Biochemist: The target is a polymerase nucleotidyl transferase domain-containing protein from the Terrabacteria group, with this sequence: MAKIQNMKRDEAIAILTTYHESLKGFGVKSLFIFGSVARNEARLDSDVDLLVEFDKPVGLFTFIRLQRYLESILGCSVDLGTPDSVKSYLQDSVFKDVIRAI

The starting binder is a nanobody: QLQLVESGGGLVQAGGSLRLSCTASGSVLRMGWFRQGPGKEREFVAYILWAVGITYYADSVKGRFTISRDNAKNTLYLQMNSLKSEDTAVYYCAARSFGSTSSFDVWGKGTRVTVSS

Predicted starting complex, target first:
């Protein structure tokens, strides 16, 4: 019985690493994966949870363009935030799983 | 609304080859092929991450089928070689659109492939 393969953590990292120079064009300094993909528990319909740090503050337009770009190269929906945007009651669970992709 | 139109199905002799096409009317996150044989459930064949071109295959078709895409034509292909009678099915093009919560949320109407001995 054939199984549909989910995106694995290392595959997500490989894609993000491959497109690192394009991400720098958005002002990306660092990019982190957390959540189900980071734990290799993602389902085919799961979002990829990412946190981004920028070299300099960016506006909402750039943030949305980056989110759309990340969705395009990963082939799935992306939940994009910044480390400062993580609500205090979620910080322990989010940062427990965090893995640096860039 | 994103629409998918398949073509290329037909009758082919066992051991033969056939190429399916599917044109998408808009942007997609990924596209793939599924098939449903007579009296069987729909099964996965292959998919491709649209922007980056990374491919995934069902074990039953590895080495015989090749999925590919042409970004300029917004068209997905399935090259089917060394066809067997068990490949007889209606083949469906499927896609995941931006904003979708499903693995594949848009489906074509299907194109019939019959492999005769």
């Amino acid at each position: 019985m054939a199984k549909i393969q989910n995106m694995k953590r290392d595959e997500a990292i490989a894609i993000l690493t491959t497109y690192h120079e394009s991400l720098k064009g958005f002002g990306v300094k660092s990019l982190f994966i957390f959540g189900s993909v980071a734990r290799n528990e993602a389902r085919l319909d799961s979002d990829v949870d990412l946190l981004v740090e920028f070299d300099k503050p960016v506006g909402l337009f750039t943030f949305i363009r980056l989110q759309r770009y990340l969705e395009s190269i990963l082939g799935c929906s992306v939940d994009l935030g910044t480390p400062d945007s993580v609500k205090s009651y979620l910080q322990d669970s989010v940062f427990k799983d965090v893995i640096r992709a860039i | 609304q994103l629409q998918l139109v398949e073509s290329g199905g037909g009758l082919v002799q066992a051991g033969g080859s056939l190429r399916l096409s599917c044109t998408a009317s808009g942007s997609v996150l990924r596209m793939g092929w599924f098939r449903q044989g007579p009296g069987k459930e729909r099964e996965f064949v292959a998919y491709i991450l649209w922007a980056v071109g990374i491919t995934y295959y069902a074990d039953s078709v590895k080495g015989r089928f090749t999925i590919s895409r042409d970004n300029a034509k917004n068209t997905l292909y399935l090259q089917m070689n060394s066809l067997k009678s068990e490949d007889t099915a209606v083949y469906y093009c499927a896609a995941r659109s931006f904003g979708s919560t499903s693995s594949f949320d848009v489906w074509g109407k299907g194109t019939r492939v019959t492999v005769s001995s």

Where do they meet?

Structural biologist: All the structures and outcomes here are computed rather than measured. Numbering runs sequentially along each chain, without an antibody scheme.

The site combines target helix residues, including Ile15, Tyr19 and Glu71 to Leu74, with loop residues such as Ile4, Gln5, Leu44 and Gly75 to Ser77. The binder's framework covers target Ile4 with Phe34, Phe44 and Tyr47. Of its three variable loops, CDR2 lies against the helices, while CDR1 and CDR3 reach target Leu44 and the stretch from Glu71 to Ser77.

Biochemist: What does Ser103→Thr do in the binder?

Structural biologist: That design ranks worse than the start. Ser103, in CDR3, rests against target Leu44. Threonine keeps the hydroxyl but adds a methyl group near the backbone, which may crowd that spot. The variant has no reliable modelled pose, so this is an inference.

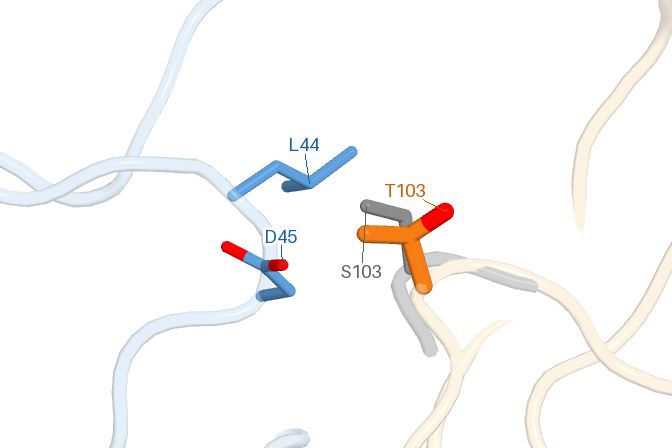
Ser103→Thr, with the old side chain in gray, the new one in orange, and target Leu44 and Asp45 in blue. In every panel, a dashed line is a polar contact in that particular model; the description keeps to bonds found in a majority of the models.

Biochemist: How about Leu29→Ile + Ser100→Arg?

Structural biologist: The pair ranks lower than the start. Leu29, in CDR1, touches target Glu71, Gly75 and Cys76, and the backbone of Ser100, in CDR3, hydrogen-bonds to target Ser77. One swap moves a branch point and the other adds a long, positive side chain. Either could disturb the fit, but their effects can't be separated and the new contacts are uncertain.

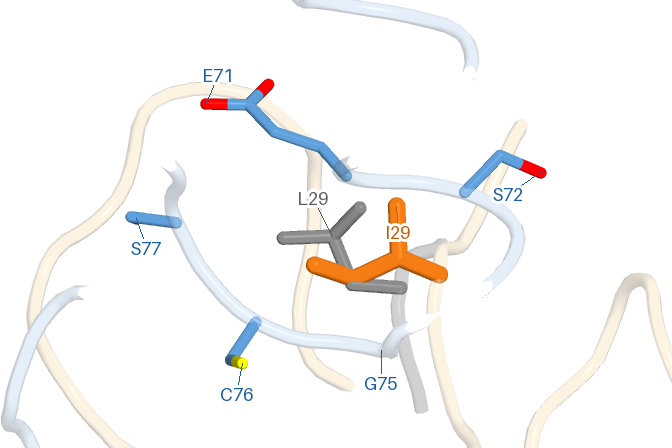
Leu29→Ile, with target Glu71, Gly75 and Cys76.

Biochemist: And Arg96→Asn?

Structural biologist: It is predicted to bind more weakly than the start. Arg96 extends from CDR3 to lie against target Cys76 and hydrogen-bond to Ser77 and the Leu44 backbone. Asparagine is neutral and probably too short to span that gap, though the variant can't be placed with confidence.

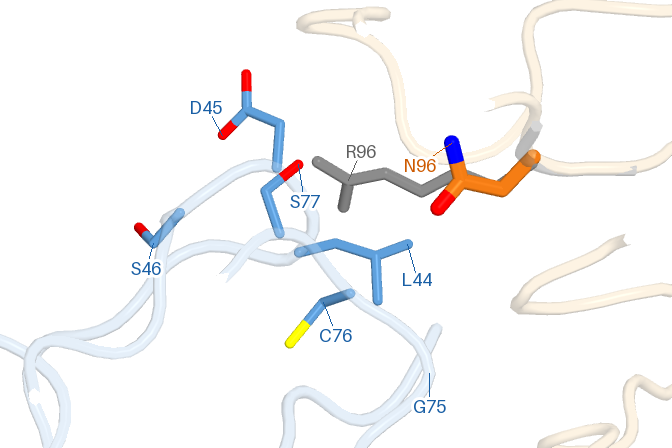
Arg96→Asn laid onto the earlier design's pose, with target Leu44, Cys76 and Ser77.

Biochemist: What happens with Ser100→Glu?

Structural biologist: Predicted binding is greatly reduced from the start. Serine's hydrogen bond to target Ser77 uses the binder's backbone, which glutamate also has, so that contact doesn't explain the drop. The loop may favor a small residue here, but there is no dependable pose to check.

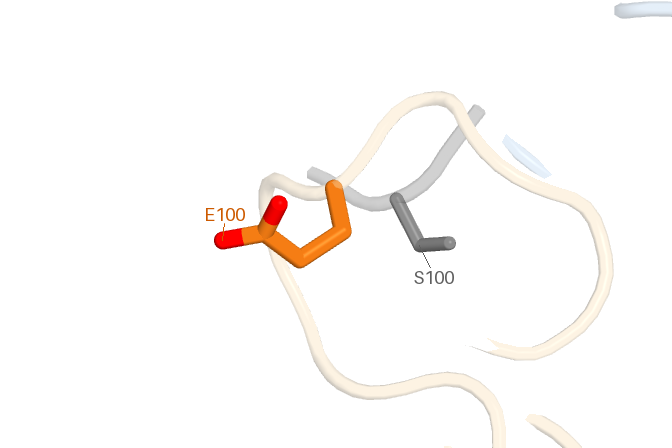
Ser100→Glu, with no target residue close enough to be drawn.

Biochemist: What about Arg96→Thr?

Structural biologist: It ranks worse than the start, and its placement is unresolved. Like asparagine, threonine lacks the length that takes arginine to target Cys76 and Ser77. Together, these swaps suggest a need for reach, positive charge or both.

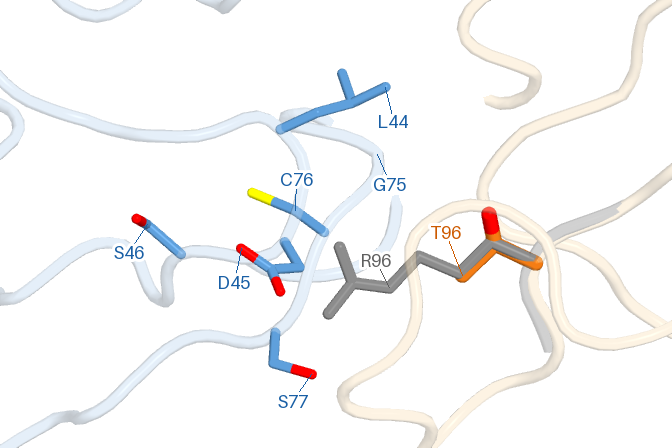
Arg96→Thr laid onto the earlier design's pose, with target Leu44, Cys76 and Ser77.

Biochemist: How does Leu29→Asn + Tyr47→Ile fare?

Structural biologist: It ranks far lower than the start. Framework Tyr47 bridges target Ile4 and Leu44 and hydrogen-bonds to the Gln5 backbone, using a ring and hydroxyl that isoleucine lacks. Asparagine, meanwhile, puts a polar amide where Leu29 offers a nonpolar surface to target Gly75 and Cys76. No convincing pose emerges, and either swap could be responsible.

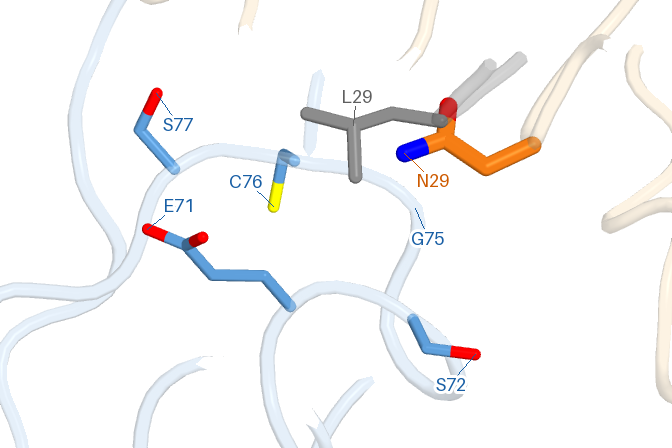
Leu29→Asn, with target Glu71, Gly75 and Cys76.

Biochemist: And Tyr56→Met?

Structural biologist: This design is predicted to bind much more weakly than the start. Tyr56, just past CDR2, leans on target Gln5. A flexible methionine may be a poor substitute for a flat ring with a hydroxyl, although its own contacts can't be assigned.

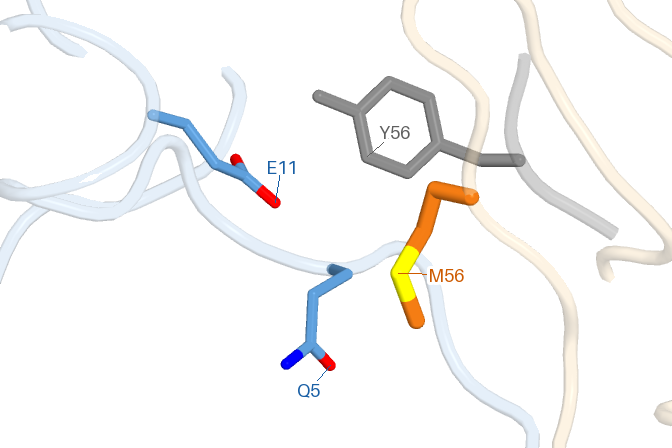
Tyr56→Met, with target Gln5 and Glu11.

Biochemist: What does Arg30→Thr do?

Structural biologist: It ranks far worse than the start. Arg30, in CDR1, lies along target Leu44 and hydrogen-bonds to its backbone. Arginine suits that job, with a hydrocarbon stem for packing and a tip that donates hydrogen bonds. Threonine probably falls short, though its pose is uncertain.

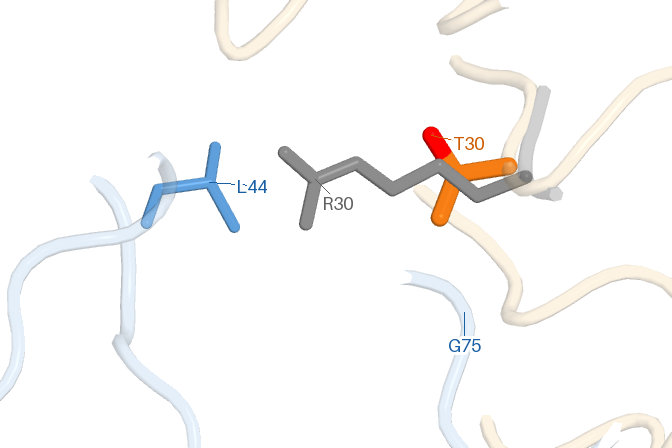
Arg30→Thr, with target Leu44 and Gly75.

Biochemist: How about Ser103→Met?

Structural biologist: Predicted binding is sharply reduced relative to the start. There is no trustworthy pose, but methionine is larger than threonine and costs more, which suggests limited room where Ser103 meets target Leu44.

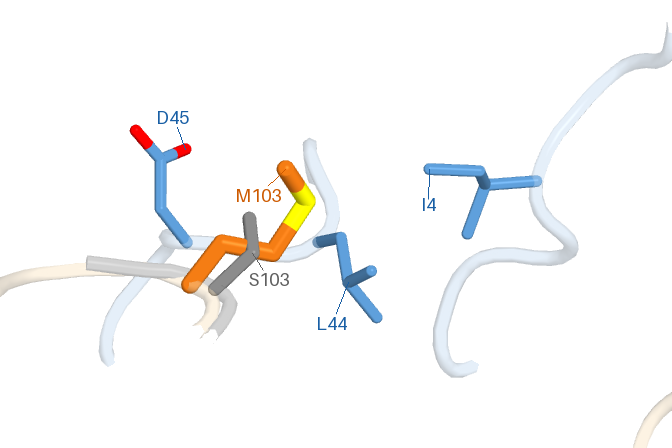
Ser103→Met, with target Ile4, Leu44 and Asp45.

Biochemist: And Phe98→Asn?

Structural biologist: It ranks lower than the start. Phe98, in CDR3, sits against target Ser72. Asparagine may give up the ring's packing without reaching a polar partner in return, but the model leaves its position unsettled.

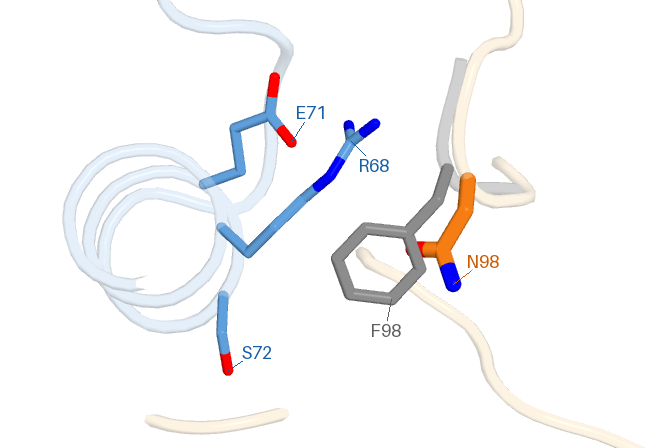
Phe98→Asn, with target Arg68, Glu71 and Ser72.

Biochemist: What happens with Leu49→Trp?

Structural biologist: That design ranks far worse than the start. Leu49, in CDR2, only grazes target Met7, Ile15, Leu74 and Gly75. Light contact need not mean spare room, and tryptophan's rigid double ring may not fit. Without a reliable pose, crowding remains a guess.

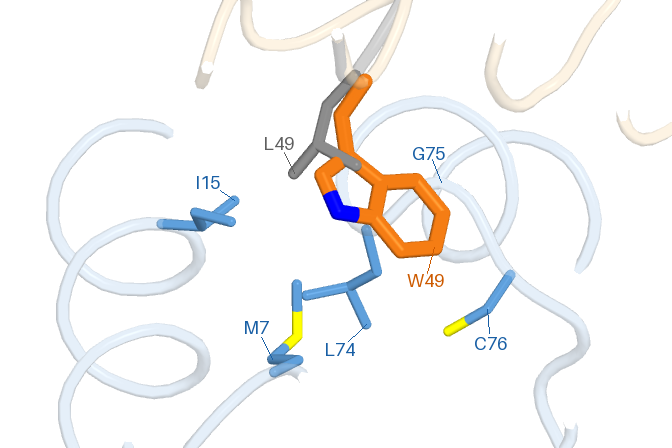
Leu49→Trp laid onto the earlier design's pose, with target Met7, Ile15, Leu74 and Gly75.

Biochemist: What about Arg96→Lys?

Structural biologist: It is predicted to bind much more tightly than the start and becomes the running best. Lysine stays against target Cys76, though in this model it lacks arginine's hydrogen bonds to Leu44 and Ser77. Binder Arg30 gains a hydrogen bond to the target's Gly75 backbone. Unlike asparagine and threonine, lysine keeps the charge and most of the reach, and its smaller tip may let neighbors settle. The contacts only partly explain so large a gain.

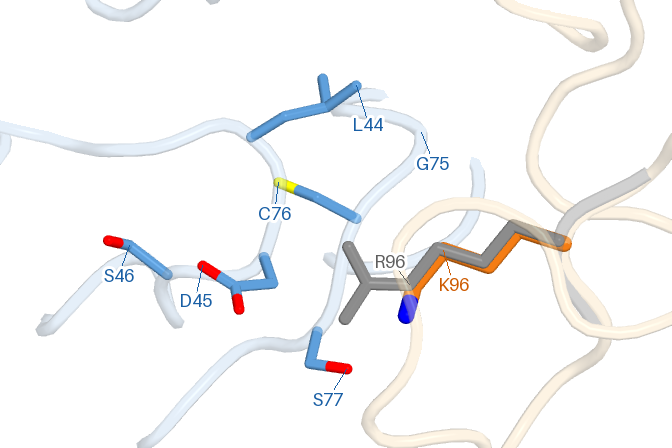
Arg96→Lys, with target Leu44, Gly75, Cys76 and Ser77.

Biochemist: How does Phe98→Gln + Ser103→Ala fare on that background?

Structural biologist: Predicted binding is improved, and both swaps join Lys96 in the running best. Beforehand, Phe98 rests against target Arg68 and Ser72. Gln98 still touches Arg68 and adds hydrogen bonds to its backbone, its side chain and target Glu71. An amide can both donate and accept, and glutamine reaches farther than asparagine, which may explain their difference. Ala103 keeps serine's contact with target Leu44 and adds Asp45, consistent with a tight space. Neither swap can take the credit alone.

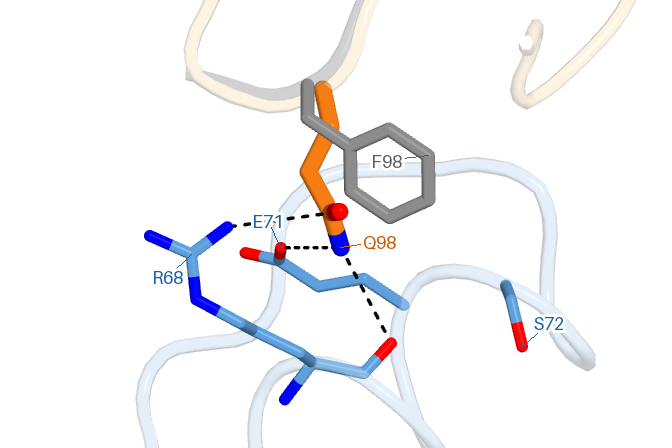
Phe98→Gln, with target Arg68, Glu71 and Ser72.

Biochemist: And Ile54→Pro + Ser100→Thr?

Structural biologist: The pair ranks far lower than the running best. Ile54, in CDR2, makes a hydrophobic contact with target Ile15, and proline could both shrink that contact and distort the loop. Threonine's branch might shift the backbone that Ser100 presents to target Ser77. With no secure pose, the cause stays open.

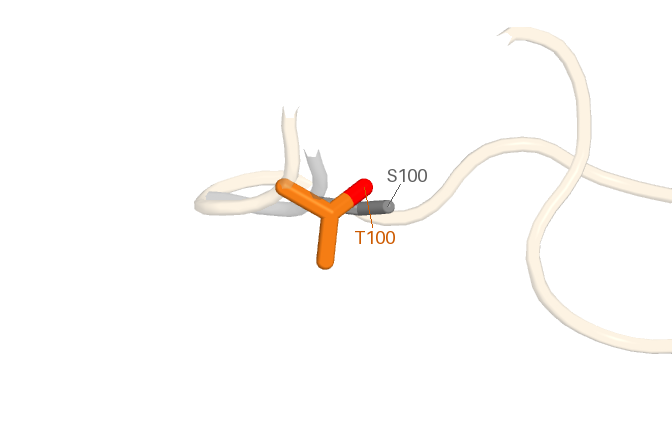
Ser100→Thr, with no target residue near enough to be shown.

Biochemist: What does Ala51→Val do?

Structural biologist: It ranks higher than the running best and is carried forward. Ala51, in CDR2, only brushes target Tyr19, Ser72 and Ile73, whereas valine nestles against Ser72 and Ile73. Its extra methyl groups plausibly fill a small gap beside the helix. Binder Tyr56 loses the packing it has against target Glu11 before this swap, apparently at an acceptable cost.

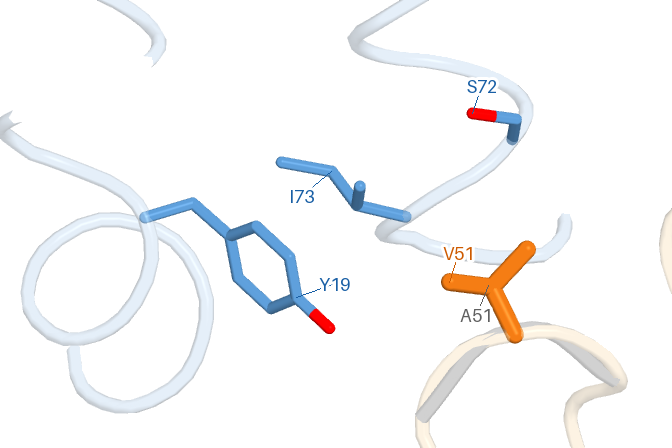
Ala51→Val, with target Tyr19, Ser72 and Ile73.

Biochemist: How about Gln98→Leu?

Structural biologist: It is predicted to bind more weakly than the running best, so glutamine stays. Leucine is similar in size but can't make glutamine's hydrogen bonds to target Arg68 and Glu71, and it finds no lasting contact. Binder Arg30 also stops packing against target Leu44, while binder Tyr56 regains its packing against target Glu11. This suggests that the amide itself matters.

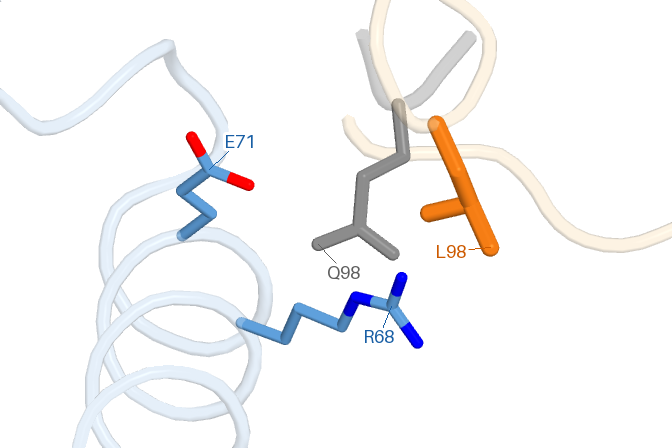
Gln98→Leu, with target Arg68 and Glu71.

Biochemist: And Phe104→Gly?

Structural biologist: It ranks far worse than the running best. Phe104, in CDR3, presses against target Leu44, while glycine makes no consistent contact. The losses spread: binder Val51 leaves target Ile73, and binder Lys96 loses target Cys76 along with the hydrogen bond to Ser77 that it has in the running best. Binder Tyr56 does pick up packing against target Glu11. The ring may brace CDR3 in a way that flexible glycine can't.

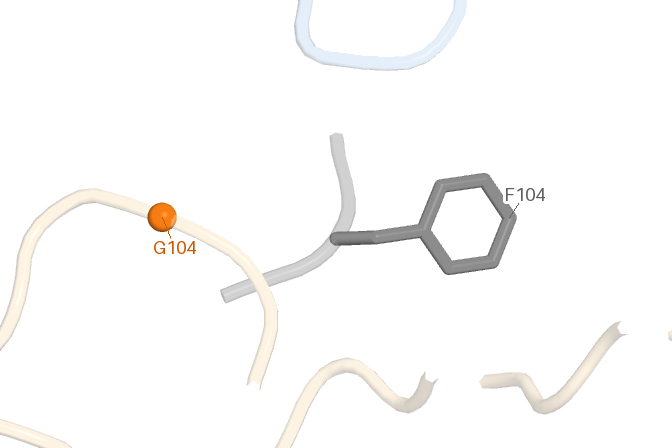
Phe104→Gly, with the old binder laid onto the new pose and no target residue close enough to be drawn.

Biochemist: Which design is best overall?

Structural biologist: The one carrying Ala51→Val + Arg96→Lys + Phe98→Gln + Ser103→Ala. It ranks far better than the start, and its interface is predicted with confidence.

Its sequence is: QLQLVESGGGLVQAGGSLRLSCTASGSVLRMGWFRQGPGKEREFVAYILWVVGITYYADSVKGRFTISRDNAKNTLYLQMNSLKSEDTAVYYCAAKSQGSTSAFDVWGKGTRVTVSS

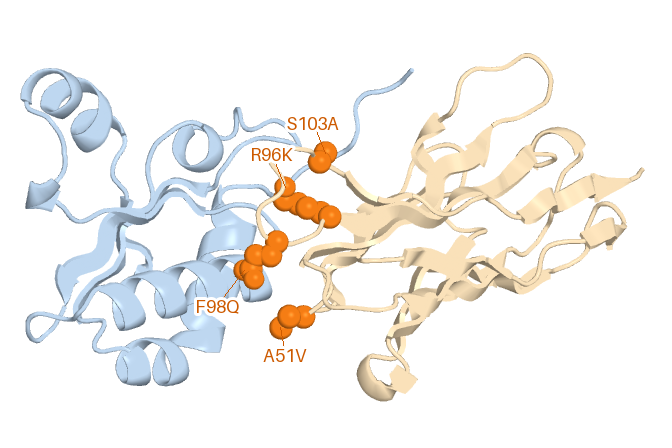
The whole final complex, with the target in pale blue, the binder in pale orange and the side chains that differ from the start as orange spheres.

Biochemist: So what does this target want from a binder?

Structural biologist: The predictions favor close cover for its hydrophobic residues. Target Ile4 takes the binder's aromatic Phe34, Phe44 and Tyr47. Target Leu44 takes Tyr47, Arg30, Phe104 and a small residue at 103. The helical patch of target Ile15, Tyr19 and Ile73 suits modest aliphatic side chains at binder positions 51, 52 and 54, and binder Leu29 covers target Gly75 and Cys76.

They also favor polar groups with enough reach. On the binder, that means arginine at 30 for the target's Leu44 and Gly75 backbone, lysine at 96 for Cys76 and Ser77, glutamine at 98 for Arg68 and Glu71, and tyrosine at 56, which hydrogen-bonds to Glu11 in the final model. Serine remains the preferred residue at 100, though only glutamate is compared with it in isolation.

They disfavor extra bulk at binder positions 49 and 103, short side chains at 30 and 96, a shorter amide or leucine at 98, and loss of the ring at 56 or 104.